# Side-chain swaps in a minibinder against a TetR/AcrR regulator

The target is a TetR/AcrR family transcriptional regulator from Alphaproteobacteria, and the sequence used here may cover just one domain. Its site is a mostly helical surface with both charged and hydrophobic patches.

Target sequence: MSDSLSAEPDETQPLPQAQRRERTVQKLCEATMELMLEQGFSRVTTPLVAKRAGVSRGALTHYFASREELIVYAIDDHLRRVNQRLFAFAEQIPKGGEGASEIVDYLWETMSNGLFYMTMEFLPEARINERFHEALIPVVKEFHRGLDAIWSAFAEGHGLECQRTAMLLNMTMCLIRGMIAQTITRDDPAYFREMLEEWKVALPHLLHDFEKKNGAH

Starting binder, 69 residues: RSPRLERLLMYMKNSPSLRIDPARAANGDDGGGFDESQFDNLEDLLAFAEKRFADDPEVMEFLRRFKSS

This is the structural model for those sequences.
């Protein structure tokens, strides 16, 4: 605690201490997630994270008491970024359409490019490590609360019933997870493209079957 | 609250920079999280966001598009 406070309140410093803390924590979170994807969960260590982040070990230990605390914080940081970007994407979908095809493609790209593989690194550990599991629960709950809020806002803006629309779009995320998991041992890109196209056809019908059509203005 | 204010508040609530600090949250604090109740009009929230995230190209691009819609 004293290190950052003993770094003199200097009139020539352009950034408040809170902003310097945010930059340091952001670097640590980014380094943690990069190492996890590159080398796997078990190879993420606080010395390696500090080195990758360009941050001293003293600065790391100032913010994070343990490897577990750092990793859980970094996962939470990453999942919040996923939700922030998803909200921005959903807001750009024109109000006159359902956006099913655009959402399916976006979710496939997001999960294929990192989110799925990140969960493959930490979920096995959460299954067998009780302390890590308990620490991760509130992070995952907050992520899903954010997803539900994003999908409900999307549904409202497009004249769809909120709760059922969020359920169907979360089901879409589950379907895509299953597809990506299968790609690991099945090298058949055309097959998975076909599966996605079938779902893009089906999803609007499921939304209409569960929604009041009077919202179609 | 206006629909545009609500949408911007939702975007901001997902900001990692405005999140609840885990050390403070574990002690029962709110963790210094984003307090949406401090903003009752769109102009004030936009001014806050543009100042707060001036160095974040992704957020600034969202804000630019948001203002033009």
């Amino acid at each position: 605690m004293s290190d950052s406070l003993s770094a003199e309140p200097d009139e020539t410093q352009p950034l408040p201490q809170a902003q310097r803390r945010e930059r340091t924590v952001q670097k640590l979170c980014e380094a943690t997630m990069e190492l996890m994807l590159e080398q796997g969960f078990s190879r993420v260590t606080t010395p390696l994270v500090a080195k990758r982040a360009g941050v001293s070990r003293g600065a790391l230990t100032h913010y994070f008491a343990s490897r577990e605390e750092l990793i859980v914080y970094a996962i939470d940081d990453h999942l919040r970024r996923v939700n922030q970007r998803l909200f921005a994407f959903a807001e750009q979908i024109p109000k006159g359409g359902e956006g099913a095809s655009e959402i399916v493609d976006y979710l496939w790209e997001t999960m294929s490019n990192g989110l799925f593989y990140m969960t493959m690194e930490f979920l096995p550990e959460a299954r067998i490590n009780e302390r890590f599991h308990e620490a991760l629960i509130p992070v995952v709950k907050e992520f899903h609360r954010g997803l539900d809020a994003i999908w409900s806002a999307f549904a409202e803006g497009h004249g769809l019933e909120c709760q059922r629309t969020a359920m169907l779009l979360n089901m879409t995320m589950c379907l895509i997870r299953g597809m990506i998991a299968q790609t690991i041992t099945r090298d058949d890109p055309a097959y998975f493209r076909e599966m996605l196209e079938e779902w893009k056809v089906a999803l609007p019908h499921l939304l209409h079957d569960f929604e009041k059509k009077n919202g179609a203005h | 609250r206006s629909p545009r204010l609500e949408r911007l508040l939702m975007y901001m609530k997902n900001s990692p920079s405005l999140r609840i600090d885990p050390a403070r949250a574990a002690n029962g604090d709110d963790g210094g999280g984003f307090d949406e109740s401090q903003f009752d009009n769109l102009e004030d929230l936009l001014a806050f966001a543009e100042k707060r995230f001036a160095d974040d190209p992704e957020v600034m691009e969202f804000l630019r598009r948001f203002k033009s819609s």

The binder's first helix lies against the target's N83, Q84 and F87, the loop after it crosses Y73, D76, D77 and R80, and its fourth helix meets R85, A88 and Q92. Every structure and change in binding described here is a prediction, not a measurement. Each step alters the parent sequence, meaning the best design so far, and is judged against it.

## Y11→I + R52→K

Binder Y11, in helix 1, rests on the target's Q84 and F87, while binder R52, in helix 3, forms a salt bridge with target E22. The variant is predicted to perform worse than the parent sequence and cannot be placed reliably. Lysine keeps the charge, so losing the tyrosine's broad ring is a plausible cause, but the swaps are not separated.

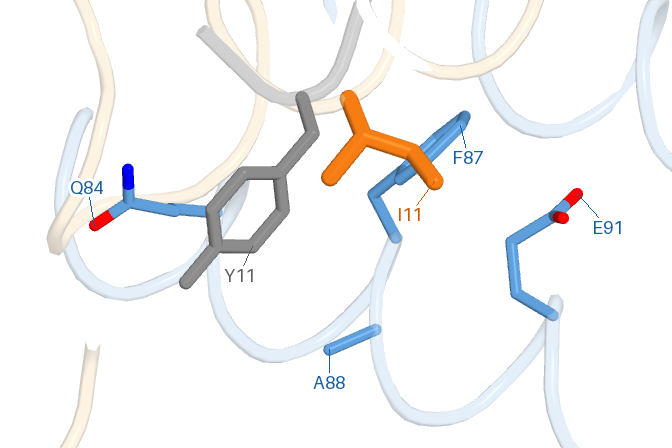
Y11→I, overlaid on the parent pose near target Q84, F87, A88 and E91, with the old side chain gray, the new one orange and target residues blue. Here and below, any dashes link polar atoms that lie close in one sampled model; the text goes by what most predictions agree on, which may be fewer bonds.

## R19→Q + E58→S

Binder R19 reaches from the loop to pair with target D76 and D77, hydrogen-bond to the Y73 backbone and lie beside the like-charged R80. Binder E58, in helix 4, pairs with target R85. Together these swaps produce a predicted loss in binding, with no dependable pose. Both remove a charge that complements the target, so either could be responsible.

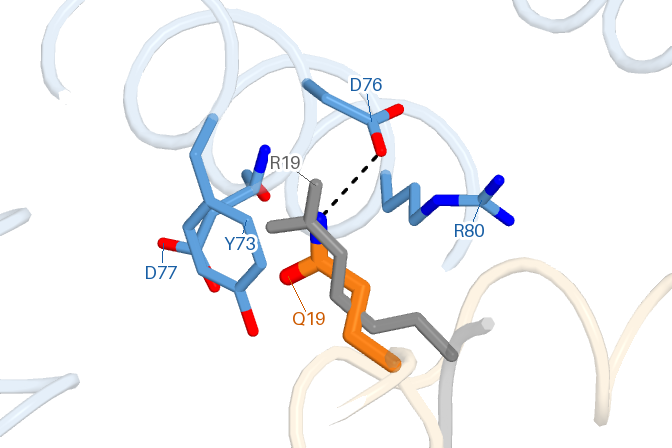
R19→Q beside target Y73, D76, D77 and R80.

## M10→L

Binder M10, in helix 1, sits against the target's hydrophobic F87, A149 and A153. The expected effect on affinity is beneficial. Leucine keeps F87 and A149 and gives up A153, whose backbone now takes a hydrogen bond from binder R7. A shorter, less flexible hydrophobic side chain may let the helix seat better. L10 enters the parent sequence.

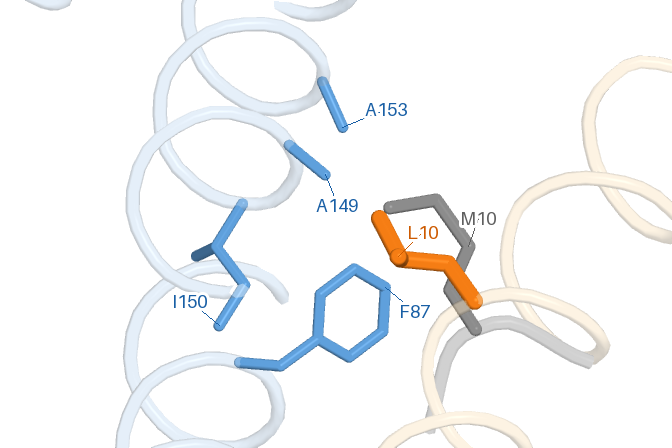
M10→L among target F87, A149, I150 and A153.

## S15→F + P16→F + P22→L

In the binder's loop, S15 grazes target R80 and Q84, and P16 nestles against D77, R80 and R81. Binder P22, in helix 2, has no persistent contact in this parent. The model gives a much worse binder, without a credible pose. Replacing both prolines may loosen the backbone around R19, and the phenylalanines bring bulky rings to a charged surface.

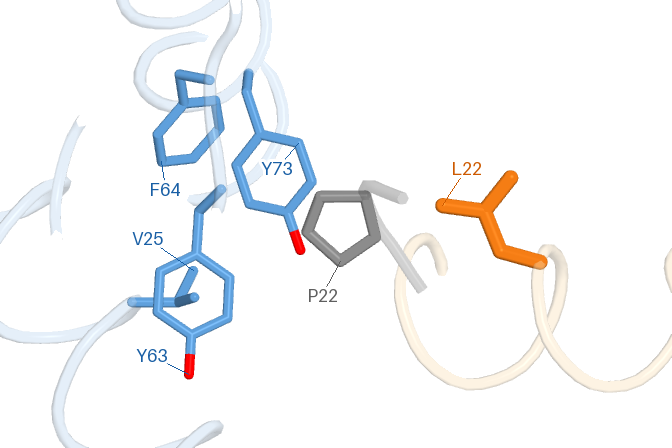
P22→L, overlaid on the parent pose near target V25, Y63, F64 and Y73.

## S15→A + P16→Y + V59→A

Binder S15 again starts at the edge of target R80 and Q84, and P16 against D77, R80 and R81. Binder V59, in helix 4, brushes target Q84. Judged against the parent sequence, the set confers greatly diminished predicted binding, and its placement is uncertain. A ring at 16 may fit poorly, though trimming V59 could also weaken the binder's own packing.

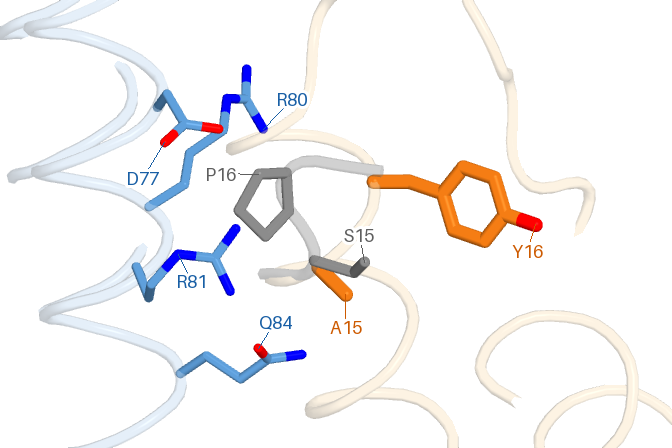
P16→Y and S15→A, overlaid on the parent pose by target D77, R80, R81 and Q84.

## L10→A + N14→M + P16→I

Binder L10 covers target F87 and A149, N14 meets N83 and Q84 from the same helix, and P16 lies on D77, R80 and R81. This variant is computed to perform far worse than its parent, with no trustworthy pose. It sheds hydrophobic surface at 10, an amide at 14 and rigidity at 16, and any of these might matter.

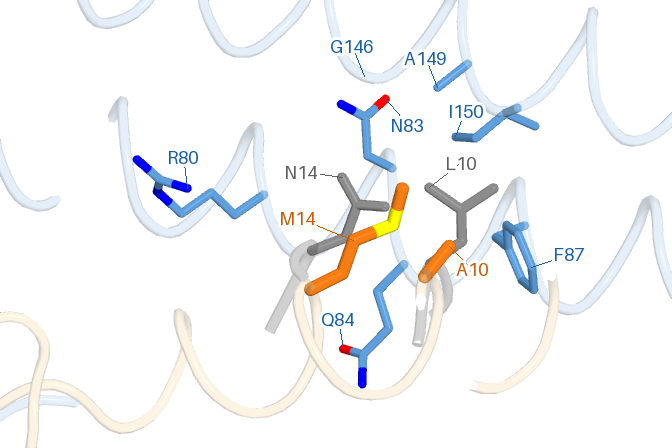
N14→M and L10→A near target N83, Q84, F87, A149 and I150.

## P16→F + P22→L

The proline swaps return with binder S15 intact. P16 contacts target D77, R80 and R81, while binder P22 has no regular partner. The pair produces a large predicted loss in binding, and the pose is again unresolved. So S15→F is not needed for the damage, although the prolines cannot be told apart.

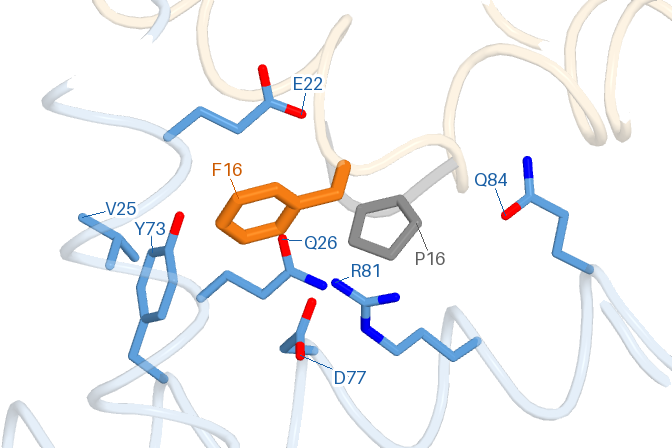
P16→F near target Y73, D77, R81 and Q84.

## V59→I

Binder V59 makes only glancing contact with target Q84. The expected effect on affinity is strongly detrimental, and no reliable pose emerges. That light contact does not explain such a large effect from one added methylene. Perhaps valine is a close fit between the binder's helices, which would also agree with the earlier variant containing alanine here.

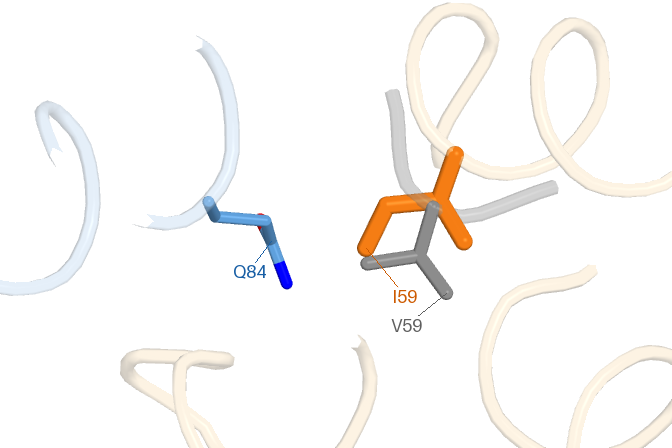
V59→I beside target Q84.

## Y11→T + P16→E + S17→N

Binder Y11 lies on target Q84 and F87, P16 lies on D77, R80 and R81, and binder S17 hydrogen-bonds to target E22. The prediction is a much worse binder that cannot be positioned with confidence. Glutamate might suit the target's arginines, but it would also neighbour D77, and the loss of the Y11 ring confounds the reading.

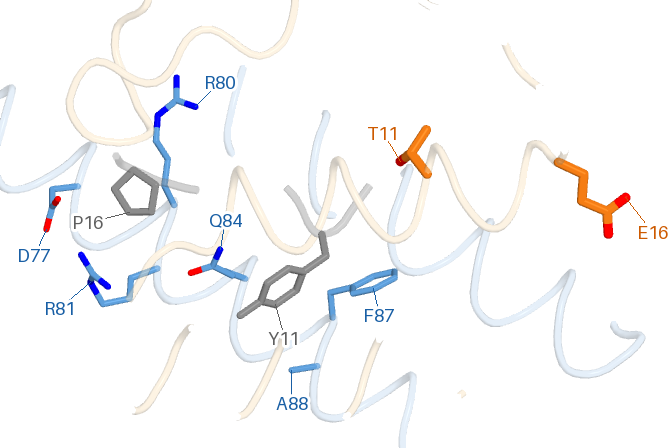
Y11→T and P16→E, overlaid on the parent pose by target D77, R80, R81, Q84 and F87.

## N14→Q + A54→K

Binder N14 touches target N83 and Q84, while binder A54, in a loop, has no lasting target contact. Relative to the parent sequence, the pair confers improved binding in the model. Q14 keeps those partners and also reaches target I150, while K54 stays off the interface. Binder R7 slips off target F87, and E58 lies less closely against R85 while keeping its salt bridge.

A longer reach with the same amide is an appealing explanation, but a contribution from K54 cannot be excluded. Both swaps are carried forward.

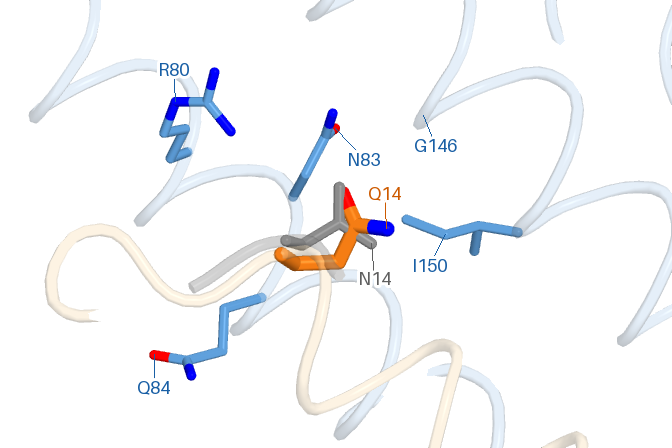
N14→Q among target R80, N83, Q84, G146 and I150.

## K13→V + R19→F + E58→R

Binder K13, in helix 1, skims target R80. Binder R19 holds Y73, D76 and D77, and E58 pairs with target R85. The variant is predicted to perform far worse than the parent sequence, and its pose is not dependable. Phenylalanine cannot pair with aspartates, and arginine at 58 would face a like charge, so both are plausible causes.

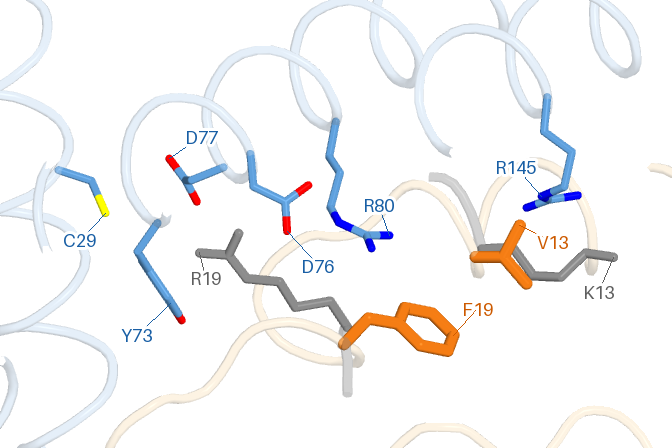
R19→F and K13→V near target Y73, D76, D77 and R80.

## R19→Q + D21→E + R52→G

Binder R19 bridges to target D76 and D77, and R52 to target E22. Binder D21, in the loop, has no stable contact in this parent. These swaps produce a large computed loss in binding, and the pose shifts.

Q19 now only touches and hydrogen-bonds to target R80, and G52 has no steady partner. Binder S17 also loses its hydrogen bond to target E22. Binder E21 gains a salt bridge with target R21, and binder P22 meets target F64, but these apparently cannot make up for releasing the target's acidic residues.

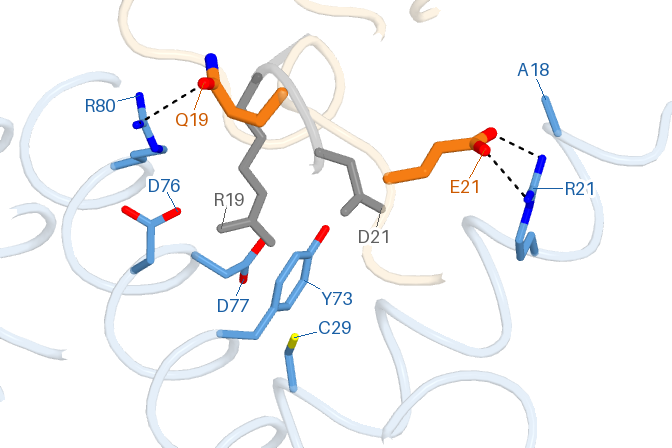
R19→Q and D21→E with target R21, Y73, D76, D77 and R80.

## R7→Y + S17→T

Binder R7, in helix 1, pairs with target E91 close to the like-charged K95, and S17 hydrogen-bonds to target E22. The predicted effect on affinity is strongly detrimental.

In a shifted pose, Y7 spreads over target F87, E91, A149 and A153 and hydrogen-bonds to E91, while T17 only grazes target E22. The backbone of binder K13 gains a hydrogen bond to target R80, and binder R65 loses its bond to target Q92. The added aromatic contact seems not to repay the lost salt bridge and polar bonds, though neither swap is tested alone.

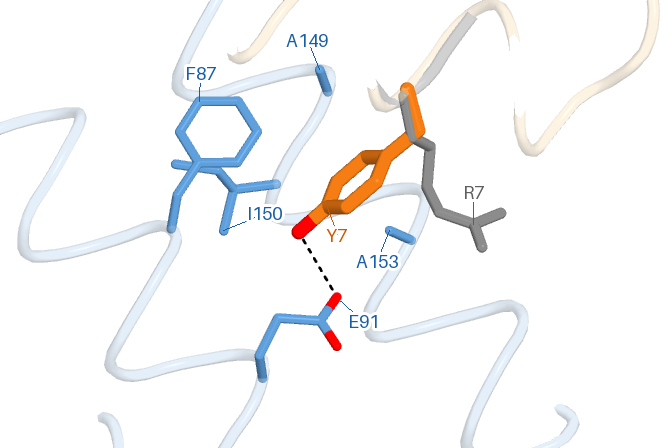
R7→Y near target F87, E91, A149, I150 and A153, with the old binder overlaid on the new pose.

## A26→R + F48→Y + S68→A

Binder A26, F48 and S68 sit in helices 2, 3 and 4, and none has a persistent target contact. The model gives a better binder. R26 forms a salt bridge with target E69, hydrogen-bonds to the backbone of target H62 and Y63, and rests on target A65. Nearby, binder P22 gains target F64, and A23 gains Y63.

Arginine has the length and hydrogen-bond donors to reach both a carboxylate and backbone carbonyls. It is the likeliest source of the gain, since Y48 and A68 stay off the interface, but it is not isolated. All three join the parent sequence.

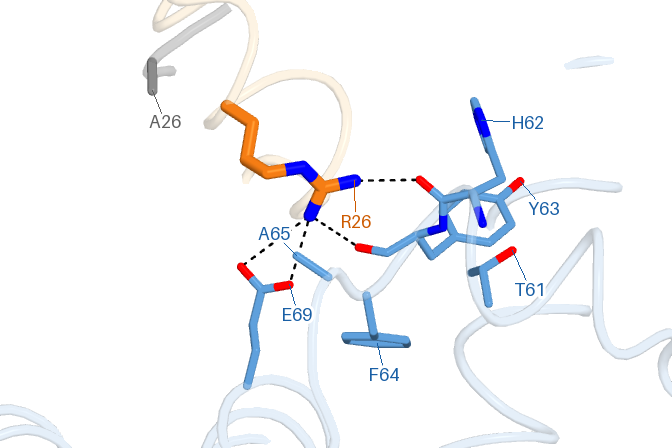
A26→R near target H62, Y63, F64, A65 and E69, with the old binder overlaid on the new pose.

## R52→Q + E58→I

Binder R52 pairs with target E22, and E58 both leans on and pairs with target R85. Against the parent sequence, the swaps confer greatly diminished predicted binding. Q52 has no steady partner, and I58 only brushes R85. The loss of these salt bridges is the natural explanation, although their shares are unknown.

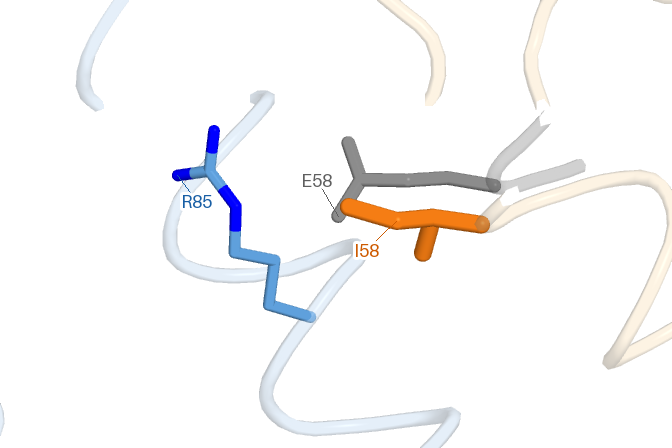
E58→I beside target R85.

## L10→K + P16→A + R19→M

Binder L10 covers target F87 and A149, P16 lies against D77, R80 and R81, and R19 engages Y73, D76 and D77. The variant is expected to perform far worse than the parent sequence and has no convincing pose. It probably suffers in several ways, with a charge on the hydrophobic patch, none facing the aspartates, and a more flexible loop.

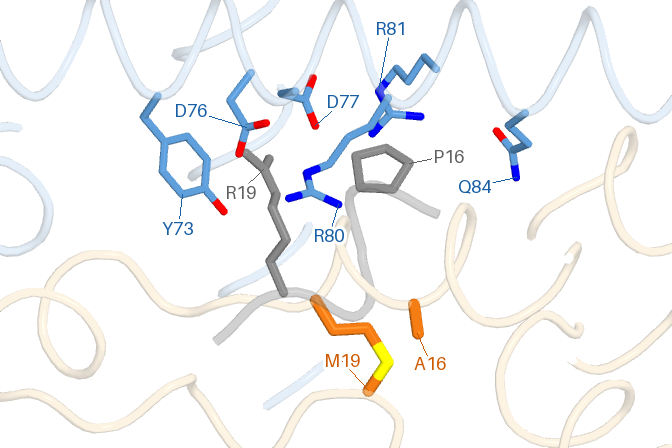
R19→M and P16→A near target Y73, D76, D77, R80, R81 and Q84.

## The final design

The best design carries M10→L + N14→Q + A26→R + F48→Y + A54→K + S68→A. Its predicted binding is far better than that of the start, and its interface is modelled with confidence.

Final binder: RSPRLERLLLYMKQSPSLRIDPARARNGDDGGGFDESQFDNLEDLLAYAEKRFKDDPEVMEFLRRFKAS

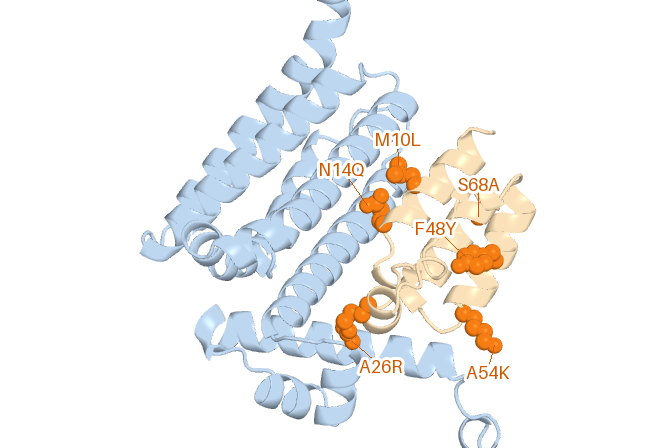
The whole final complex, with the target pale blue, the binder pale orange and the side chains that differ from the start as orange spheres.

## What this target wants

The predictions favor a compact hydrophobic side chain at binder position 10, with leucine on target F87 and A149, flanked by the rings of binder Y11 and F62. At position 14 they favor an amide long enough to reach target I150.

Around that patch, the favored design matches charges. Binder R19 faces target D76 and D77, R7 faces E91, R52 faces E22, and E58 faces R85. Binder R26 extends the interface to target E69 and the backbone of H62 and Y63. Binder S17 and R65 add hydrogen bonds to target E22 and Q92.

The predictions argue against neutralizing or reversing those charges, shrinking Y11, replacing P16, or enlarging V59 even slightly. Only M10→L and V59→I are tested alone, so the other preferences are inferences from combined swaps and modelled contacts.